# Editing a minibinder against a LytTR-type domain

An arginine on a helix of the target, with a long stem to pack against and a charged tip to pair with, was the most distinctive residue of this binding site. The target was an HTH LytTR-type domain-containing protein from Lactobacillaceae, and its partner was a helical minibinder of 71 residues. Every structure and binding outcome described here was computed, not measured.

Target sequence: MKVRVEVDPTLPAPEVVVRVPAETAETAALVKTLADIGGPAAQLTVSLRGHQERVVVADILFCESAGHQVMIHTADRVLTTRVPLYKLATELPATFVRASKSAILNSEQVASLSKSLTGNLVRFQHSHKQLYVSRRYYGALKRVLERKG

Starting binder: NEFLFNAEFMAFMERVLEEAGPEEFSRRMDAVLAEMESGEFESDELKEAALDFHEDIEKRFVEKEQRRLAQ

Computed backbone of the complex, before any changes:
């Protein structure tokens, strides 16, 4: 793998571009590693009412598929992207975990995970937003949260 | 096999919740999921469709319960 630094004074922040002749499992793993390095200031470019916006990755509570878009939730906003959920999951840090077929969540933003007889919900820190968690993914999510506590 | 996406299965599960209560509802949802996970399907696509259907049903009941509590 060739690594180089190109200085561009017009950039507002550093960027990493992974150039490959084809997408492979190794490329996906490299992108995941780079996403994990991005730190608390890492940002995504998303859409709000047709305008590009930036969101701090650490501020994201969860991402949920809705039709042909993915809705990105922070405590006080809902933003959109055309990046499919499965691709977002590979590009976001490992702290993002699957909640359902249609949703991933930031495990570091979880305040509580409750199991009920009709279904399961996550509540988030500093927000009244809730997210459904399927029976299929509940056990894995619980294990992630218990390791943190 | 009870993997069909139809209003009849949704209505059946609604009756289970009303008549037998939330414990029996939970038991049946767990049993259906386990059967889908261990069952033989003609393809991986059909298995994922069955699992997606189970999730859609569960999510609808969660959302219905949340609306009821908000009244």

That arginine, R135, met S26, M29, D30 and L33 from the binder's second helix and E58 from its third. The third helix also reached the target's K101, Y132 and R136, while the first two helices leaned on a target loop carrying L117 and T118. Each trial edited the best binder so far, called the template, and was judged against it.

## Trial 1: F25L, E37R, E58A and K59D

On the binder's second helix, F25 rested against target T118 and E37 grazed target R136. On the third, E58 bonded to target Y132 and R135, while K59 touched Y132 and paired with target E64.

Together, the edits greatly weakened predicted binding, and the template stayed. The variant could not be placed reliably. Its charge changes were plausible causes, but none was isolated here.

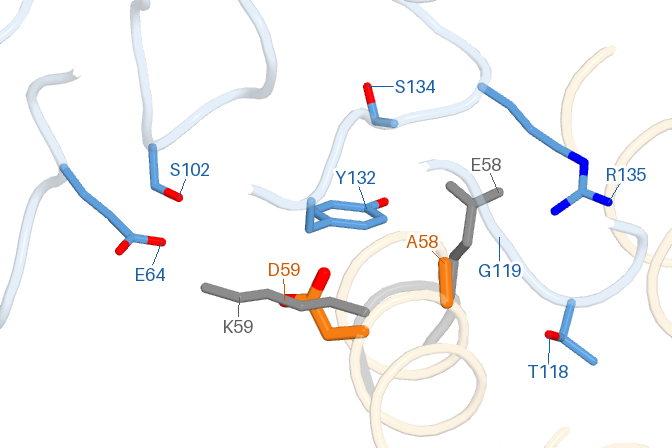
E58A and K59D laid onto the template's pose near target E64, Y132 and R135, with old side chains gray, new ones orange and target residues blue. Here and below, any dashes link polar atoms that lie close in one sampled model; a bond that most other predictions lack is treated as absent in the text.

## Trial 2: L51E

L51, on the binder's third helix, lay against target R136.

Modelled engagement fell far below the template's, and no dependable binding geometry emerged. Glutamate can pair with arginine, but the leucine probably supplied nonpolar packing that a charged group could not replace.

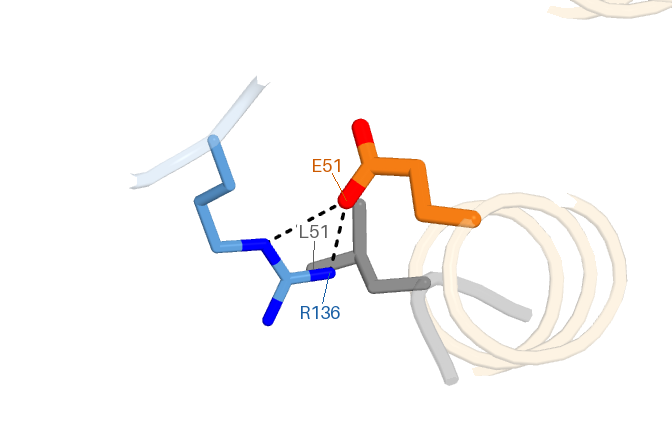
L51E beside target R136.

## Trial 3: A31E

A31 sat on the binder's second helix and had no lasting contact with the target.

After A31E, the binder was predicted to bind about as before, and the edit was not kept. The glutamate also stayed clear of the target, which likely explained the tolerance.

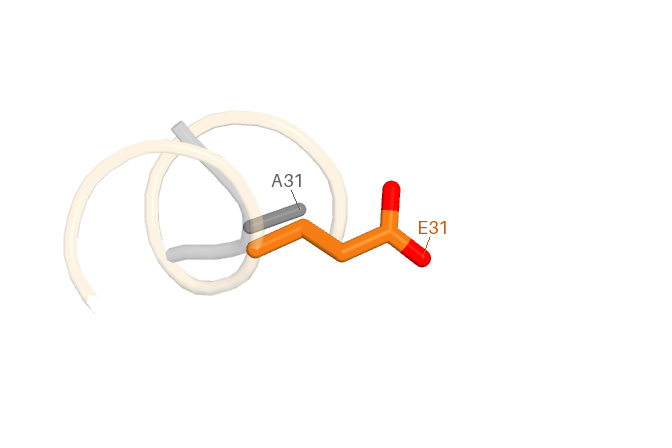
A31E, with no target residue near enough to be drawn.

## Trial 4: E2L and H54Y

E2, in a loop at the start of the binder, made no steady target contact. H54, on the third helix, brushed target R135.

With both edits introduced, binding was expected to improve, and this variant became the template. L2 remained off the interface and Y54 still only brushed R135. Elsewhere, binder L33 reached target R136, binder E48 lost its salt bridge to it, and binder E55 moved a hydrogen bond from target S100 to S134. These shifts did not clearly explain the gain, and neither edit could take sole credit.

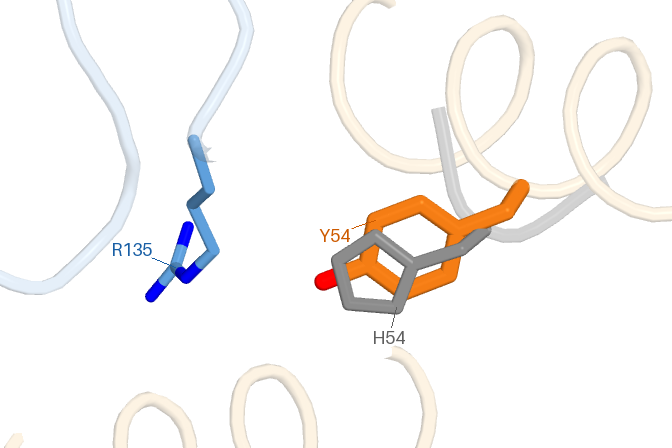
H54Y beside target R135.

## Trial 5: L33K and E37P

On the template's second helix, L33 lay across target R135 and R136, and E37 formed a salt bridge with R136.

The pair sharply weakened computed binding and was discarded. No trustworthy complex was obtained. Lysine may have been repelled by the arginines, and proline may have disturbed the helix while removing a favorable charge.

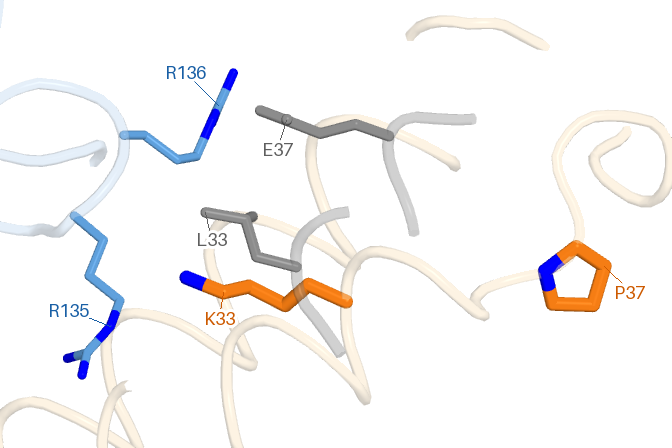
L33K and E37P laid onto the template's pose beside target R135 and R136.

## Trial 6: P22V

P22, early in the binder's second helix, pressed against target L117.

Predicted engagement was reduced, so proline stayed. Valine still touched L117, but packing was lost between binder L17 and target T118 and between binder L33 and target R136, and salt bridges rearranged. Proline's rigid ring may have helped position the helix.

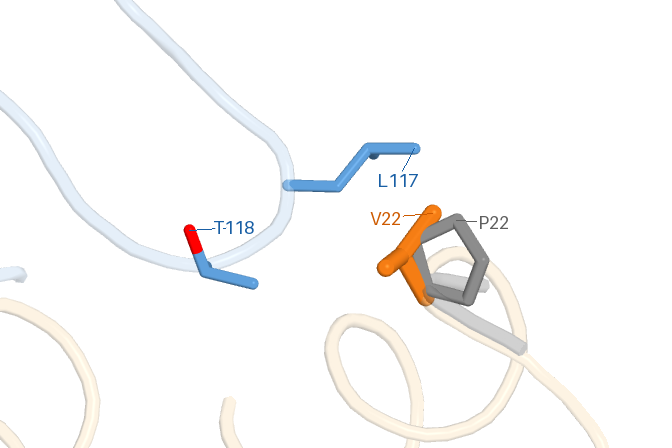
P22V near target L117 and T118.

## Trial 7: M29L and E58K

Binder M29 rested on target R135. Binder E58 held both the charged tip and the backbone of that arginine, and hydrogen-bonded to target Y132.

After these edits, the binder was predicted to bind far more loosely, and neither was kept. Its placement was uncertain. A positive lysine facing R135 was the likelier problem, although M29L was never tested alone.

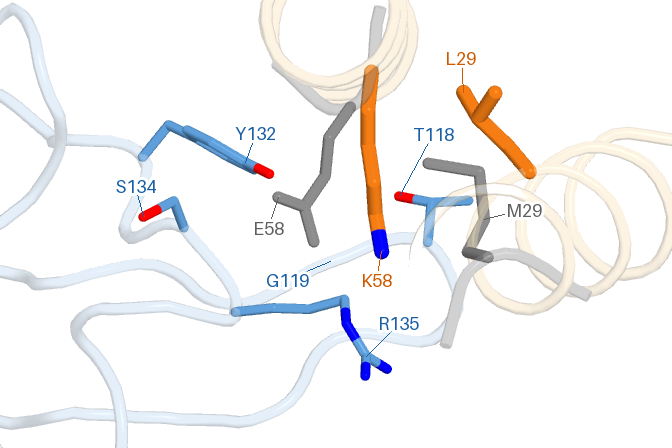
E58K and M29L near target T118, Y132, S134 and R135.

## Trial 8: L51K and E58G

In this template, binder L51 touched target K101, while binder E58 bridged target Y132 and R135.

With lysine and glycine in their places, binding was expected to weaken greatly, so the template stood. The new contacts could not be read with confidence. Glycine removed the acid and may have loosened the helix, while lysine probably suited the positive surface poorly.

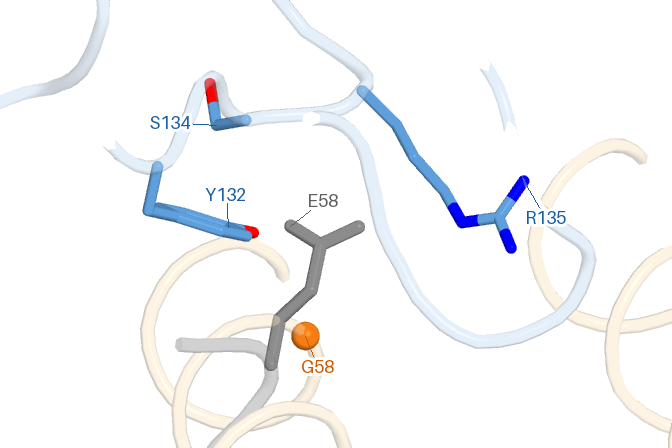
E58G near target Y132, S134 and R135.

## Trial 9: L33F, E37R, Y54M and E55D

Binder L33 contacted target R135 and R136, binder E37 paired with R136, and binder Y54 skimmed R135. Binder E55 nestled against target S100, hydrogen-bonding to target S134 and the backbone of target K101.

This set severely weakened modelled binding and was dropped. F33 touched only R135, R37 put a positive charge near R136, and M54 had no steady contact. D55 touched S134 but lost the hydrogen bonds. Repulsion and aspartate's shorter reach could both have contributed.

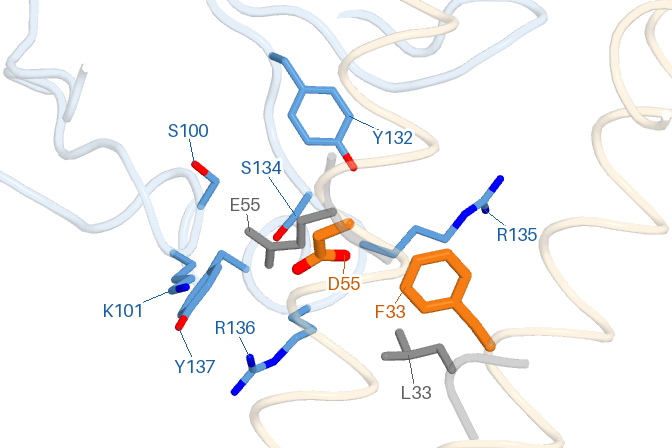
E55D and L33F among target S100, K101, S134, R135 and R136.

## Trial 10: F25Y, L51K, Y54F and E58T

The binder's F25 and L51 lay against target T118 and K101, respectively. Its Y54 lightly touched target R135, and its E58 bonded to that arginine and target Y132.

Computed engagement was far poorer than the template's, and no convincing arrangement was found. As in trial 8, losing the acid at 58 while adding a lysine at 51 offered a plausible explanation, leaving the aromatic edits unresolved.

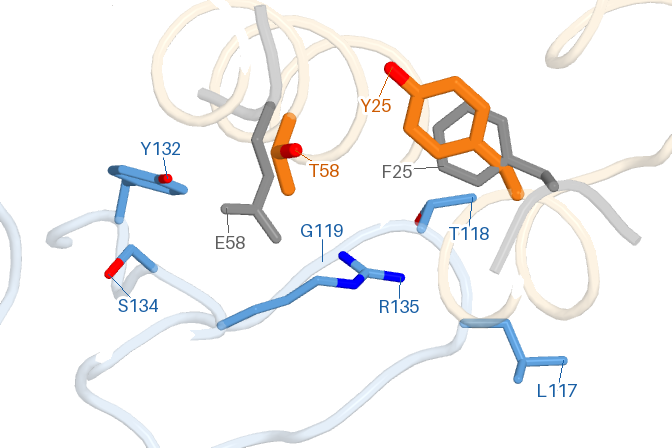
E58T and F25Y laid onto the template's pose near target L117, T118, Y132 and R135.

## Trial 11: Q66R

Q66, toward the end of the binder's third helix, leaned on target L121.

After Q66R, the binder was predicted to bind more loosely, and the template was unchanged. Arginine scarcely reached L121. Target K101 also lost its salt bridges to binder E48 and D52 while gaining one to binder D56, so the cost may have extended beyond the edited position.

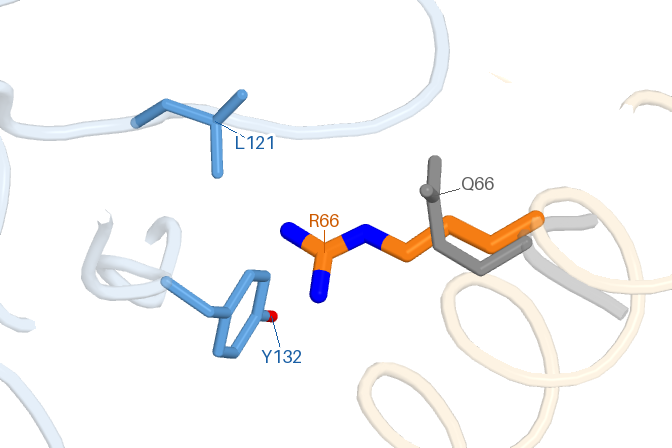
Q66R near target L121 and Y132, with the old binder laid onto the new pose.

## Trial 12: P22D, E48D, Y54W and F61T

Binder P22 sat against target L117, and binder E48 paired with target K101. The binder's Y54 and F61 made glancing contact with target R135 and T118, respectively.

With these edits introduced, binding was expected to be far weaker, and none was carried forward. The binder's position was left unresolved. Aspartate beside the nonpolar L117 seemed a poor match, but any of the edits could have contributed.

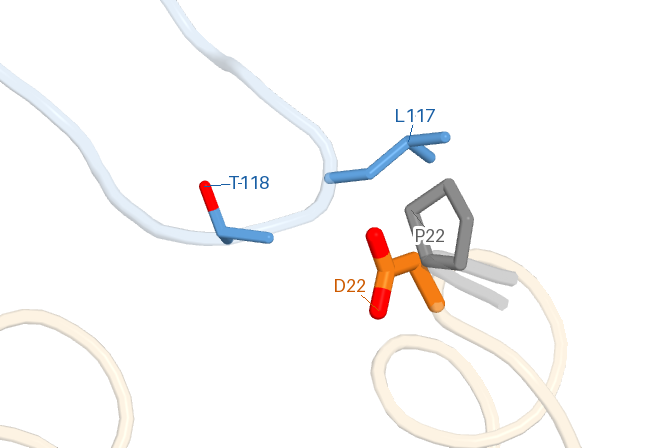
P22D near target L117 and T118.

## Trial 13: E58N

This edit put a shorter, neutral amide in place of the binder glutamate that gripped target R135 and Y132.

E58N alone greatly weakened predicted binding and was rejected. Asparagine touched and hydrogen-bonded to R135, but lost the salt bridge, the backbone bond and the contact with Y132. Binder L17 and F25 also left target T118. Glutamate's charge and reach probably both mattered, consistent with the large losses in the variants carrying alanine, lysine, glycine or threonine here.

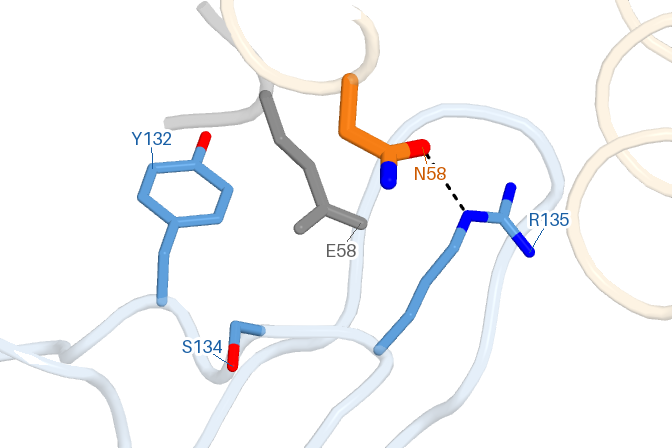
E58N beside target Y132, S134 and R135.

## Trial 14: E55Y

Binder E55 fitted against target S100, K101 and S134, with hydrogen bonds to S134 and the K101 backbone.

Modelled engagement dropped far below the template's, with no reliable structure to inspect. Tyrosine was probably unable to reproduce the acid's bonds in that space. Together with the aspartate variant in trial 9, this suggested a need for both glutamate's length and its carboxylate.

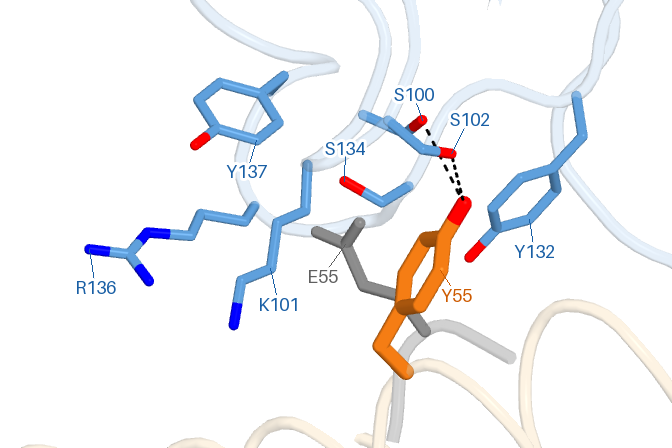
E55Y among target S100, K101, Y132, S134 and R136.

## Trial 15: D52E

D52, on the binder's third helix, touched target K101 and formed a salt bridge with it.

After D52E, predicted binding was about the same, and aspartate was retained. Glutamate kept the contact without the salt bridge, suggesting that this particular charge pair contributed little.

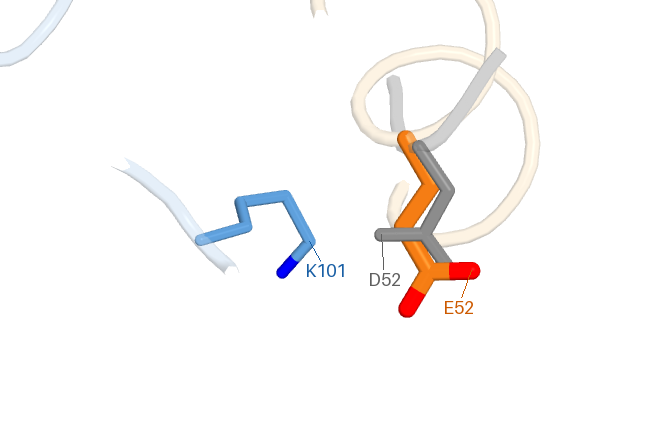
D52E beside target K101.

## Trial 16: V62T

V62, on the binder's third helix, was tucked against target G119 and Y132.

With threonine introduced, binding was expected to improve, and the variant became the template. T62 preserved those contacts, reached target L121 and hydrogen-bonded to the backbone of target T118. Binder E55 also gained a salt bridge to target R136, and binder Q66 met target Q130. Threonine likely helped by keeping valine's branched shape while offering the loop a hydroxyl.

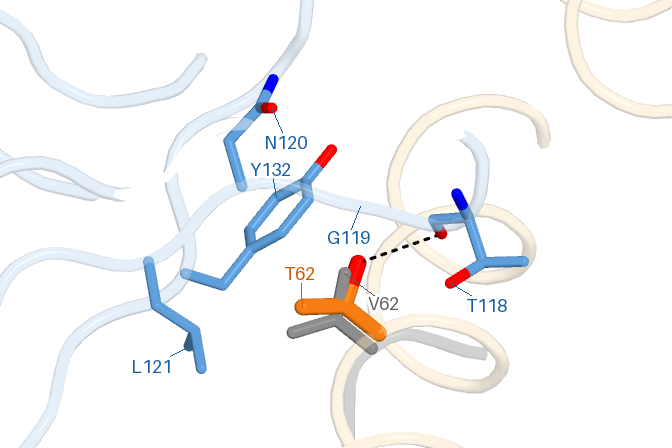
V62T near target T118, G119, L121 and Y132.

## Trial 17: V16L, K59R, T62I and Q66R

V16, on the binder's first helix, had no steady target contact. Binder K59 met target E64 and Y132, and binder T62 bonded to the target's T118 backbone. Binder Q66 touched target L121 and Q130 and hydrogen-bonded to target R123.

The combination strengthened predicted binding and became the template. Neither L16 nor R59 held a lasting contact. I62 gave up the hydrogen bond but fitted against target T118, G119 and Y132, and R66 settled on Y132. Binder E48 and D52 gained salt bridges to target R136, while binder L17, F25 and S26 lost their packing on the L117 and T118 loop.

The binder may have shifted to a better overall fit, although no single edit could be credited. Q66R had lowered predicted binding on its own, so it either behaved differently here or was outweighed by the other edits.

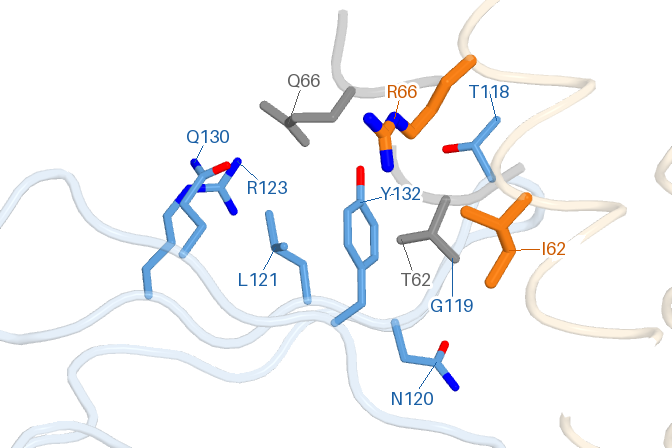
T62I and Q66R near target T118, G119, L121, R123, Q130 and Y132.

## The final design: E2L, V16L, H54Y, K59R, V62I and Q66R

The design from trial 17 was the best overall. It combined the edits from trials 4 and 17, with position 62 passing through threonine on the way. It was predicted to bind far better than the starting binder, and its interface was modelled with confidence.

Final binder: NLFLFNAEFMAFMERLLEEAGPEEFSRRMDAVLAEMESGEFESDELKEAALDFYEDIERRFIEKERRRLAQ

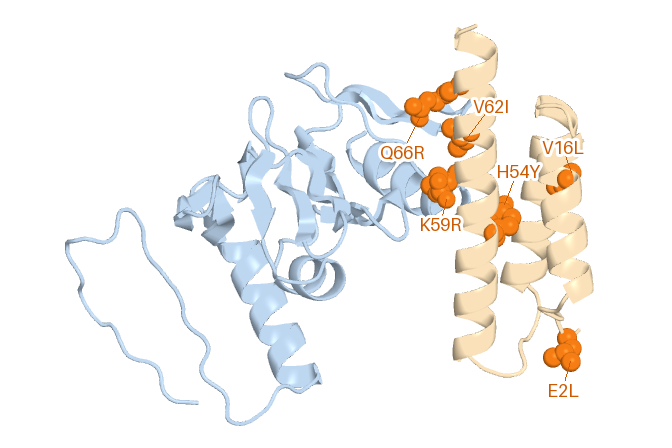
The whole final complex, with the target pale blue, the binder pale orange and side chains that differ from the start shown as orange spheres.

## What this target wanted from a binder

The predictions favored glutamate at binder positions 58 and 55, where it could reach target R135 and the backbone of target K101, respectively. Around R135, the final binder supplied a hydroxyl from S26, an acid from D30 and packing from M29, L33 and Y54, although none of these was tested alone. Target R136 was met by binder L51 and the acids E48 and D52, with either acid acceptable at 52 when tried.

At the target's L117 to G119 loop, the predictions favored proline at binder position 22 and a compact, branched side chain at 62. Threonine helped there by itself, and isoleucine did well in combination. Arginine at 66 was supported only alongside other edits.

The models argued against replacing either key glutamate, and against charging position 51, even with an acid that seemed to complement its neighbor. Less directly, the combined edits warned against proline within the second helix and positive side chains facing target K101, R135 or R136. Overall, the predictions favored meeting this positive surface with long, well-placed acids and keeping the nonpolar packing beside them intact.